The target is a bacterial RNA pyrophosphohydrolase. Its site for the binder, a helical minibinder of 66 residues, spans strands, loops and helices and presents a mix of aromatic, polar and charged side chains. All structures and binding effects described here are predicted by computation, and none has been measured.

Target sequence: MELLNKIIHKNISDINGNPSKRRTARGIIVNGSEILLMYTKFYNDYSFPGGGVNKEEDLKTALKRELYEEIGASKIEILKEYGMLEEYRPTSDPEYDFAYMESYFFVCQVEKELGTPNLEDYEIAHGMKPVWIDINKAIAHNKAVIDNKEESMGLSIRRETFVLEHIRDHLIKK

Starting binder sequence: MSETAKTAKALLKKHGFSSSDEDIAKLEIFMIANEATASFTSLMLKLAKIAGESDIEKVIEFHENR

The two are predicted to dock like this:
Amino acid sequence: MELLNKIIHKNISDINGNPSKRRTARGIIVNGSEILLMYTKFYNDYSFPGGGVNKEEDLKTALKRELYEEIGASKIEILKEYGMLEEYRPTSDPEYDFAYMESYFFVCQVEKELGTPNLEDYEIAHGMKPVWIDINKAIAHNKAVIDNKEESMGLSIRRETFVLEHIRDHLIKK
Amino acid sequence: MSETAKTAKALLKKHGFSSSDEDIAKLEIFMIANEATASFTSLMLKLAKIAGESDIEKVIEFHENR
């Protein structure tokens, strides 16, 4: 899968250190200029539906599991690989110097009428919900959060916003 | 005890979490590594308790793995 970007987060002093390795799989679901994203009230951001890949789980299985949980999709068709990102993130685990995260993005199609999401209580408490939104509005919203340095801003917003801009320019805007 | 550790201890107690030396250290490391403010951390703990989560390690994991 093509490497789209590499993000080295603030306070990562040596990328040659001992990493805690993680993989995520995320879905790109578009309809015209609209895209299906997760809004999280706690962070005040839009992110791609998806999540962590379990040990011994392949990327596509993880993606389908997470889409079922987050957007209530049960008829998921993976159309193509889009690209991946590498991240070097802080970690609170003293065994590791940083977290190394690979995020894999897939273009997907889902059924028109989605089921009820099966979010965890903690996700519900953070105000996570699936939202269809115009991609330019999602980009502008996330950029405003970044530019204002909102106190609740999460680490993933820069990755998610980069990918939204990439999709706008390469998948949608023609 | 550092100022961040004192803040971590106070926040754990305020929100009804365990405040063992281990829990204080975990939250302190999280706050430093992520540059989390006292306000961010307080809201994080409040939402965790609303969700019925009492394990600080799981709360930290959610925010670090996002």
């Amino acid at each position: 899968m093509e490497l789209l970007n590499k993000i080295i987060h603030k306070n990562i002093s040596d990328i040659n250190g001992n990493p805690s390795k993680r993989r995520t799989a995320r879905g790109i679901i578009v309809n015209g200029s609209e895209i299906l994203l997760m809004y999280t009230k706690f962070y005040n951001d839009y992110s791609f539906p998806g999540g962590g890949v379990n040990k011994e789980e392949d990327l596509k299985t993880a993606l389908k599991r997470e889409l079922y949980e987050e957007i209530g999709a049960s008829k998921i068709e993976i159309l193509k690989e889009y690209g991946m990102l590498e991240e070097y993130r802080p970690t609170s685990d003293p065994e590791y110097d940083f977290a190394y995260m690979e995020s894999y993005f897939f273009v997907c199609q889902v059924e028109k009428e989605l089921g009820t999401p099966n979010l965890e209580d903690y996700e519900i408490a953070h105000g996570m919900k699936p939202v269809w939104i115009d991609i330019n509005k999602a980009i502008a919203h996330n950029k405003a959060v970044i530019d204002n340095k909102e106190e609740s801003m999460g680490l993933s917003i820069r990755r998610e916003t980069f990918v939204l801009e990439h999709i706008r320019d390469h998948l949608i805007k023609k | 005890m550092s100022e961040t550790a004192k803040t971590a201890k106070a926040l754990l107690k305020k929100h009804g979490f365990s405040s063992s030396d281990e829990d204080i250290a975990k939250l302190e490391i999280f706050m430093i590594a992520n540059e989390a403010t006292a306000s961010f951390t307080s809201l994080m703990l409040k939402l965790a308790k609303i969700a019925g989560e009492s394990d600080i390690e799981k709360v930290i994991e959610f925010h670090e793995n996002r």

In the starting complex, binder helix 3 lies against target Phe42, Tyr122 and His126, while helix 4 and the C-terminus extend to target Arg22, Tyr43, Asp45, Arg89 and Ser92. Binder helix 2 also meets target Ser92, and the loop after it reaches target Lys10, Asn11 and Glu151. Each mutant is compared with the baseline, the best design up to that point, which is initially the starting binder.

Versus the baseline, the S39H mutant is probably an equally good binder. Ser39, in binder helix 3, only grazes target Glu151, whereas the larger histidine rests against it. Elsewhere, binder Asn65 loses its hydrogen bond to target Arg22. The added contact brings no evident net benefit, and the baseline keeps serine.

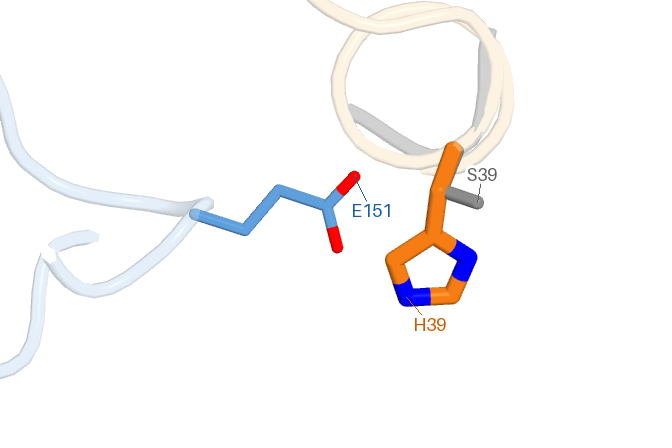
S39H beside target Glu151, with the old side chain in gray, the new one in orange and target residues in blue. Throughout, dashed lines are the polar contacts of just the one model drawn; the description keeps to bonds found in a majority of the models.

E64H likely disfavors complex formation. Glu64, in binder helix 4, sits against target Thr91 and Ser92 and hydrogen-bonds to both the side chain and the backbone of Ser92. Histidine keeps the backbone hydrogen bond to target Arg89 and the Thr91 contact, and adds a bond to the backbone of target Pro90, but it no longer engages Ser92. A carboxylate appears better suited to the hydrogen-bond donors of this loop, and Glu64 stays.

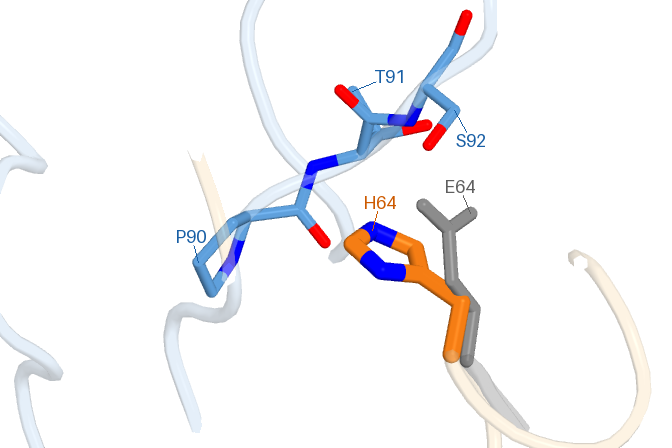
E64H with target Pro90, Thr91 and Ser92.

E64N gives a worse predicted binder. Asparagine retains only the backbone hydrogen bond to target Arg89, giving up the contacts with target Thr91 and Ser92. Binder Glu35 also loses its packing with target Lys10 and its hydrogen bond to target Asn11. Asparagine is shorter than glutamate and uncharged, which suggests that polarity alone is not enough here. The swap is dropped.

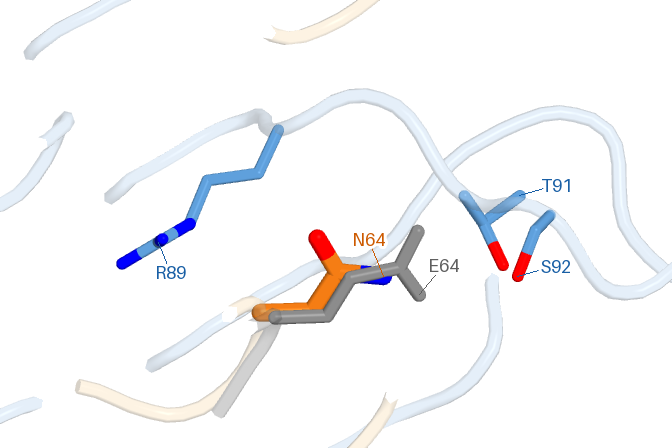
E64N with target Arg89, Thr91 and Ser92.

Computationally, the mutant carrying H63W binds unfavorably compared with the baseline. His63, in binder helix 4, nestles against target Phe42 and His126 and hydrogen-bonds to target Tyr43, Tyr122 and His126. The tryptophan mutant cannot be placed reliably on the target, so its contacts are unknown. The indole may be too bulky for the space among these rings, and histidine is kept.

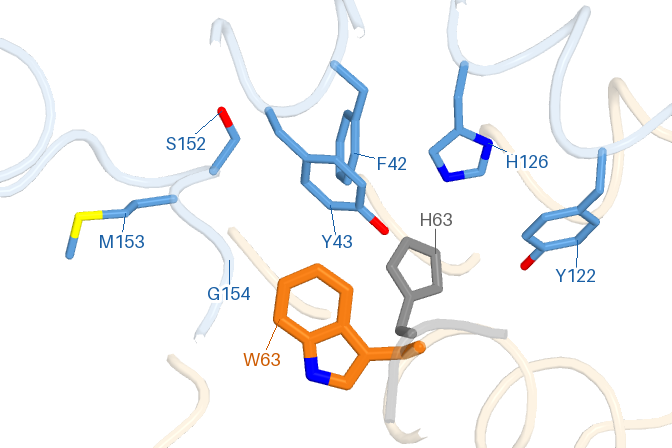
H63W among target Phe42, Tyr43, Tyr122 and His126.

The predicted outcome of H63F is a less stable complex. Phenylalanine contacts target Tyr43 and Leu155, but it lacks the ring nitrogens through which histidine forms hydrogen bonds. Binder Glu35 also stops packing against target Lys10, and binder Asn65 loses its bond to target Arg22. Together with the tryptophan result, this suggests that the position needs a compact polar ring. The baseline is unchanged.

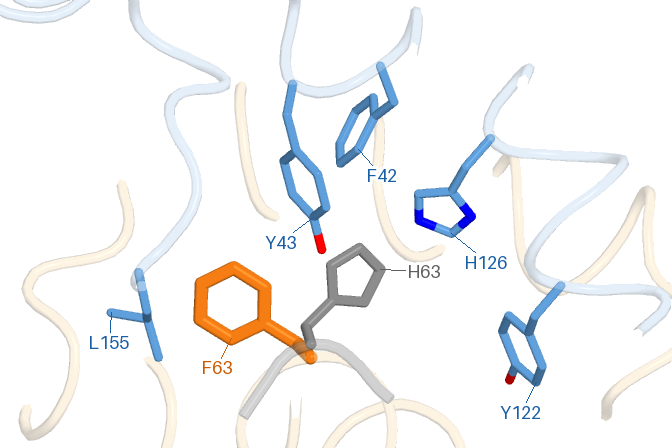
H63F with target Phe42, Tyr43, Tyr122, His126 and Leu155.

Against the baseline, the N65Q mutant probably binds about equally well. Asn65, at the end of binder helix 4, lies against target Arg22 and hydrogen-bonds to it. Glutamine offers the same amide on a longer side chain, preserves those interactions and adds a backbone hydrogen bond to the same arginine. Either amide seems to serve, and Asn65 remains.

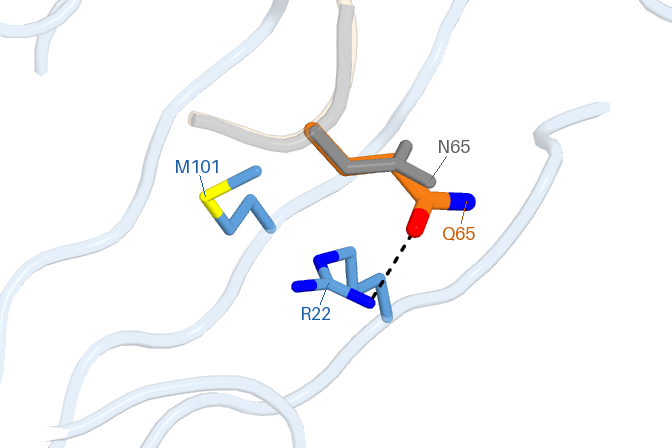
N65Q with target Arg22 and Met101.

R66K likely leaves complex formation unaffected. The binder's C-terminal Arg66 forms a salt bridge with target Asp45 and a hydrogen bond with target Thr40. Lysine loses both, while keeping the contact with target Tyr43 and the backbone bond to target Arg89. The lost interactions may contribute little, or a new hydrogen bond from binder Ser39 to target Glu151 may offset them. The swap is not carried forward.

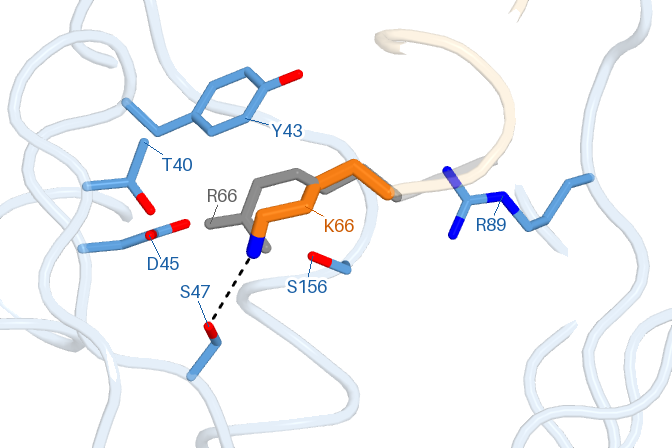
R66K with target Thr40, Tyr43, Asp45 and Arg89.

F62S gives no appreciable change in predicted binding. Phe62, in binder helix 4, covers target Tyr122, Glu123 and His126, whereas serine only brushes Tyr122. The neighboring binder His63 loses its contacts with target Phe42 and His126, and binder Arg66 gains a backbone hydrogen bond to target Ser156. Despite its broad contact, the phenyl ring appears to offer little net advantage over serine. The baseline stands.

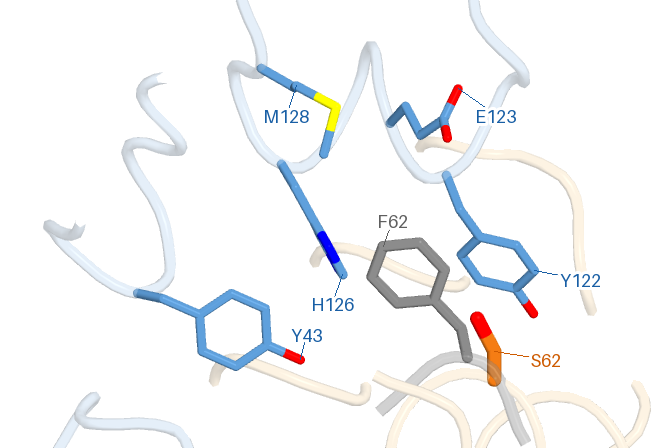
F62S with target Tyr122, Glu123 and His126.

In the computed complex, the L47Q mutant binds comparably to the baseline. Leu47, in binder helix 3, leans on target Phe42 and His126. Glutamine maintains that packing and adds a hydrogen bond to the backbone of target Ala125, although the bonds from binder His63 to target His126 and from binder Glu35 to target Asn11 disappear. Gains and losses may roughly cancel, and leucine is retained.

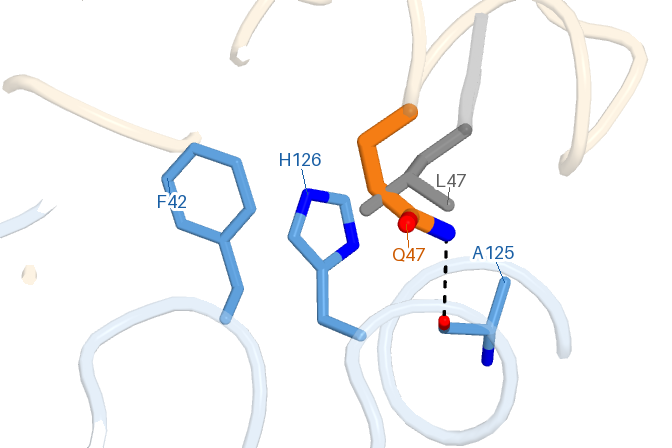
L47Q with target Phe42, Ala125 and His126.

T37R is expected to destabilize the complex with the target. Thr37, in the binder loop before helix 3, touches target Glu151 and hydrogen-bonds to it. Arginine could in principle pair with that acid, but the mutant has no reliably modelled binding position. A long, flexible side chain may be a poor substitute for a short one that bonds at close range. Threonine stays.

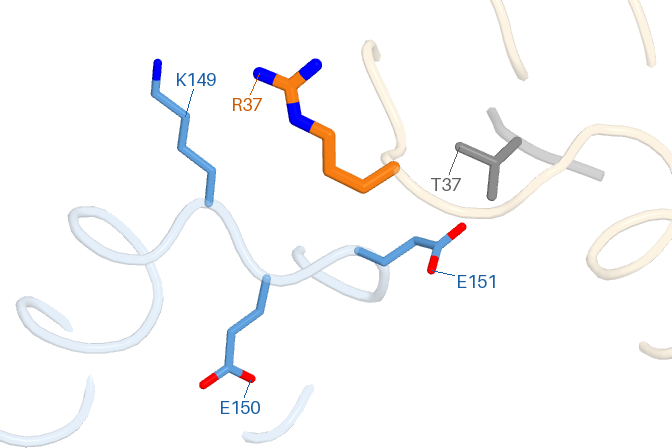
T37R, overlaid on the earlier design's pose, with target Lys149, Glu150 and Glu151.

Versus the baseline, the M31F mutant is probably neither stronger nor weaker. Met31, in binder helix 2, has no consistent contact with the target, while phenylalanine reaches target Phe42 and Ser152 as the binder shifts position. Binder Lys26 and Phe30 now meet target Ser92, but binder Phe40 leaves Phe42, and binder Glu35 and Thr37 lose their hydrogen bonds to the target. The shift seems to trade one set of contacts for another, and the swap is not adopted.

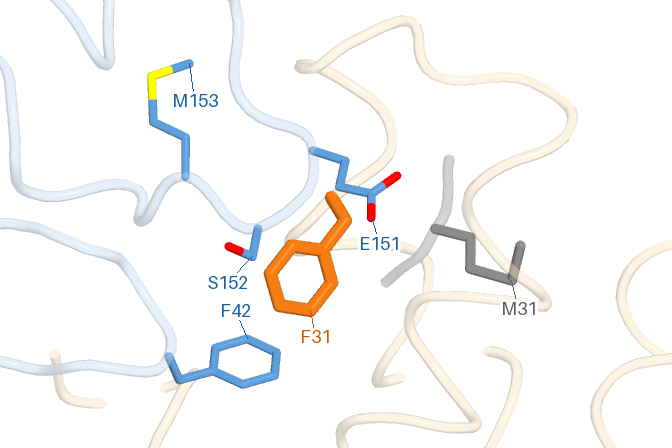
M31F, with the old binder overlaid on the new pose, beside target Phe42, Glu151, Ser152 and Met153.

I29R is predicted to favor complex formation by a large margin. Ile29, in binder helix 2, simply rests against target Ser92. Arginine keeps that contact, hydrogen-bonds to the Ser92 backbone and extends to target Pro94. Its long stem and hydrogen-bond-donating tip plausibly suit this polar loop better than a short hydrocarbon does. This mutant becomes the baseline.

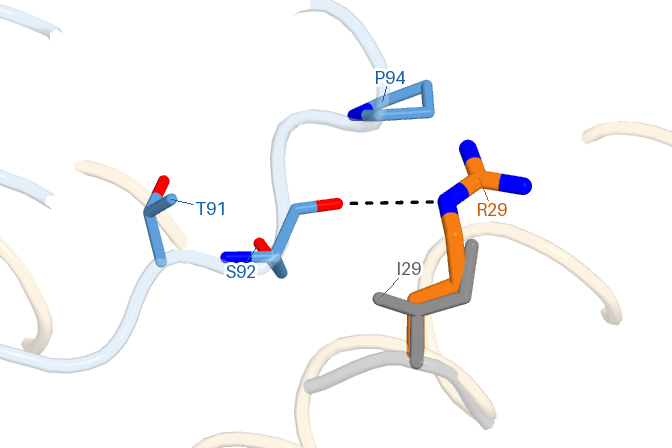
I29R with target Thr91, Ser92 and Pro94.

M44L gives a better predicted binder. Met44, in binder helix 3, only skims target Phe42 and Tyr122, whereas leucine settles against Phe42. Binder Ser39 and Phe40 gain contacts with target Glu151, and binder Glu53 with target Tyr122. Meanwhile, binder His63 loses its Phe42 contact and its hydrogen bonds to target Tyr122 and His126. The branched, less flexible leucine may fit the Phe42 ring better, though the surrounding adjustments could also contribute. The swap joins I29R in the baseline.

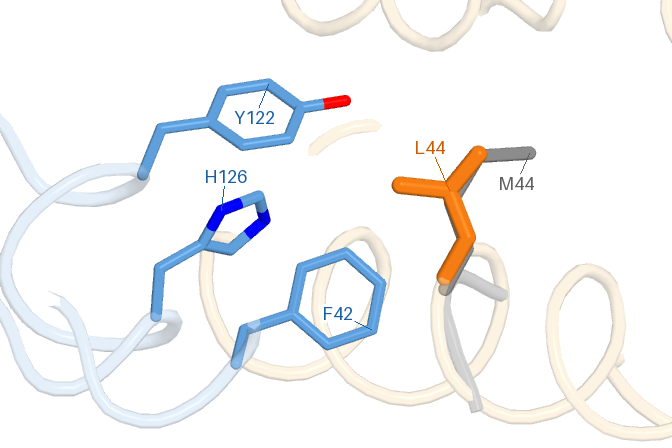
M44L with target Phe42, Tyr122 and His126.

Computationally, the mutant carrying F30L binds less well than the baseline. At this position in binder helix 2, phenylalanine and leucine both make only glancing contact with target Ser92, so the contacts do not explain the result. The ring might help support the binder's own fold. Phe30 is kept.

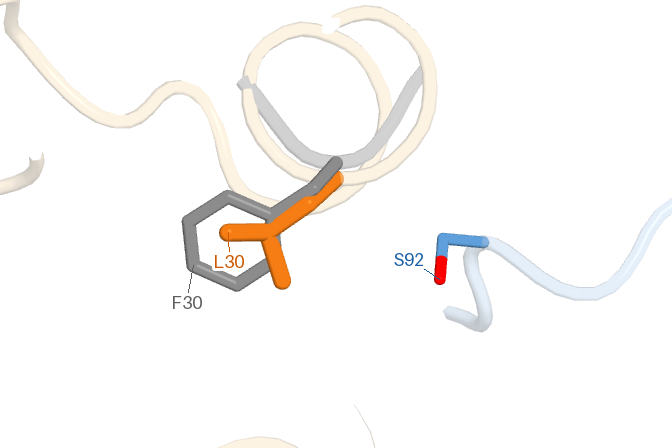
F30L beside target Ser92.

The expected outcome of L43S is a complex of essentially unchanged stability. Leu43, in binder helix 3, contacts target Phe42, and serine still does, although binder Ser39 loses its hydrogen bond to target Glu151. A large hydrophobic side chain seems unnecessary here, perhaps because binder Phe40, Leu44 and Leu47 also surround that ring. The baseline retains leucine.

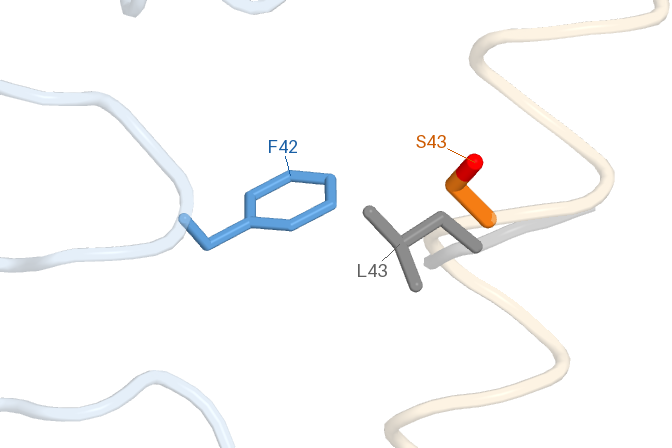
L43S beside target Phe42.

Versus the baseline, the F62N mutant is predicted to be the stronger binder. In this background, binder Phe62 lies against target Tyr122 and His126. Asparagine keeps only the Tyr122 contact, and binder Ala48 and Glu53 lose theirs with the same tyrosine, so the contacts alone do not account for the gain. A medium-sized polar residue may suit this spot while still reaching Tyr122, which serine hardly does, although serine is assessed on an earlier baseline. F62N is carried forward with I29R and M44L.

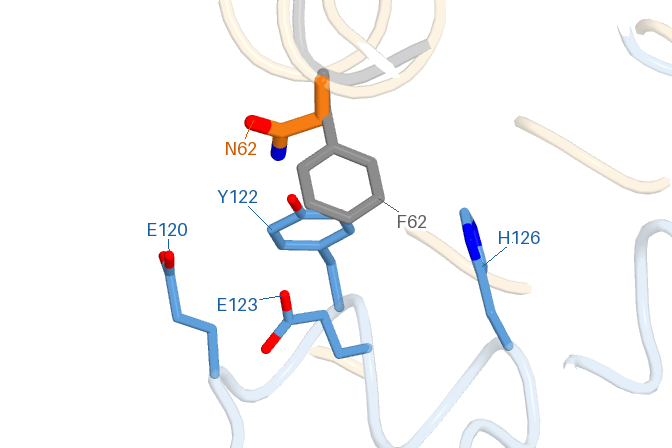
F62N with target Glu120, Tyr122, Glu123 and His126.

E64R is expected to disfavor complex formation strongly. Binder Glu64's contacts with target Arg89, Thr91 and Ser92 vanish, and the new positive charge lies close to target Arg22. The binder shifts, and its Arg66 loses the hydrogen bonds to target Thr40 and Arg89. As with histidine and asparagine, the hold on Ser92 is lost, and charge repulsion probably adds to the cost. The swap is dropped.

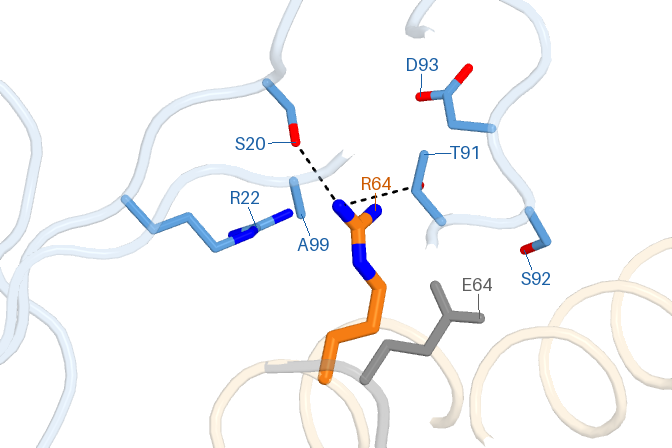
E64R with target Arg22, Thr91 and Ser92.

S39E gives essentially no change in predicted binding. Binder Ser39 makes only marginal contact with target Glu151 in this baseline, and glutamate puts another negative charge near that acid. The side chains may have enough freedom and exposure to water to soften the repulsion, consistent with the tolerance of histidine here. Serine stays.

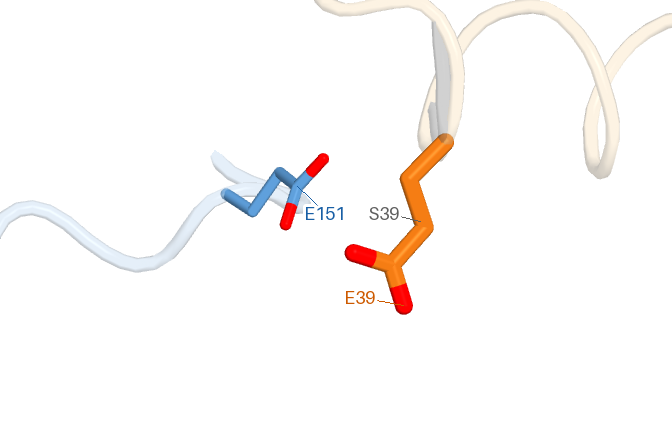
S39E beside target Glu151.

The best design of the series carries I29R, M44L and F62N. It is predicted to bind far better than the starting binder, and its interface is modelled with confidence.

Final binder sequence: MSETAKTAKALLKKHGFSSSDEDIAKLERFMIANEATASFTSLLLKLAKIAGESDIEKVIENHENR

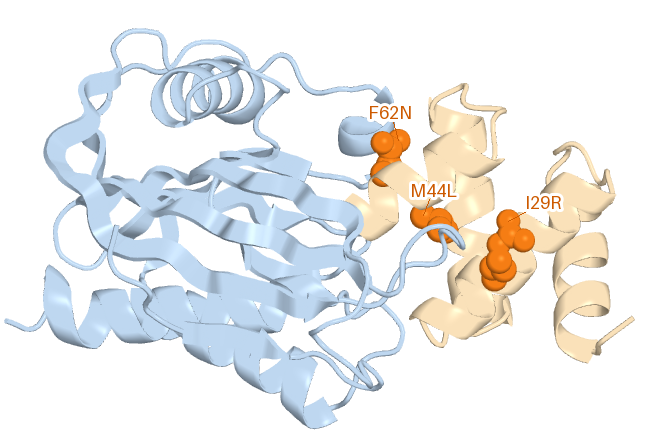
The whole final complex, with the target in pale blue, the binder in pale orange and the side chains that differ from the start as orange spheres.

Overall, the predictions favor a binder that hydrogen-bonds to the target's Ser92 loop from both helix 2 and helix 4, with arginine at binder position 29 and glutamate at 64. They favor histidine at 63, whose hydrogen bond to target Tyr43 persists in the best design. Target Phe42 is met by a hydrophobic face of binder Phe40, Leu43, Leu44 and Leu47, with leucine preferred over methionine at 44. Asparagine is preferred over phenylalanine at binder position 62, beside target Tyr122, and threonine over arginine at 37, beside target Glu151.

There is more latitude at binder positions 31, 39, 43, 47, 65 and 66, where the individual swaps tried leave predicted binding about the same. The predictions argue against larger aromatic rings at 63, arginine at 37 and leucine in place of binder Phe30. They also disfavor every tested replacement of binder Glu64, most strongly the one that brings a positive charge close to target Arg22.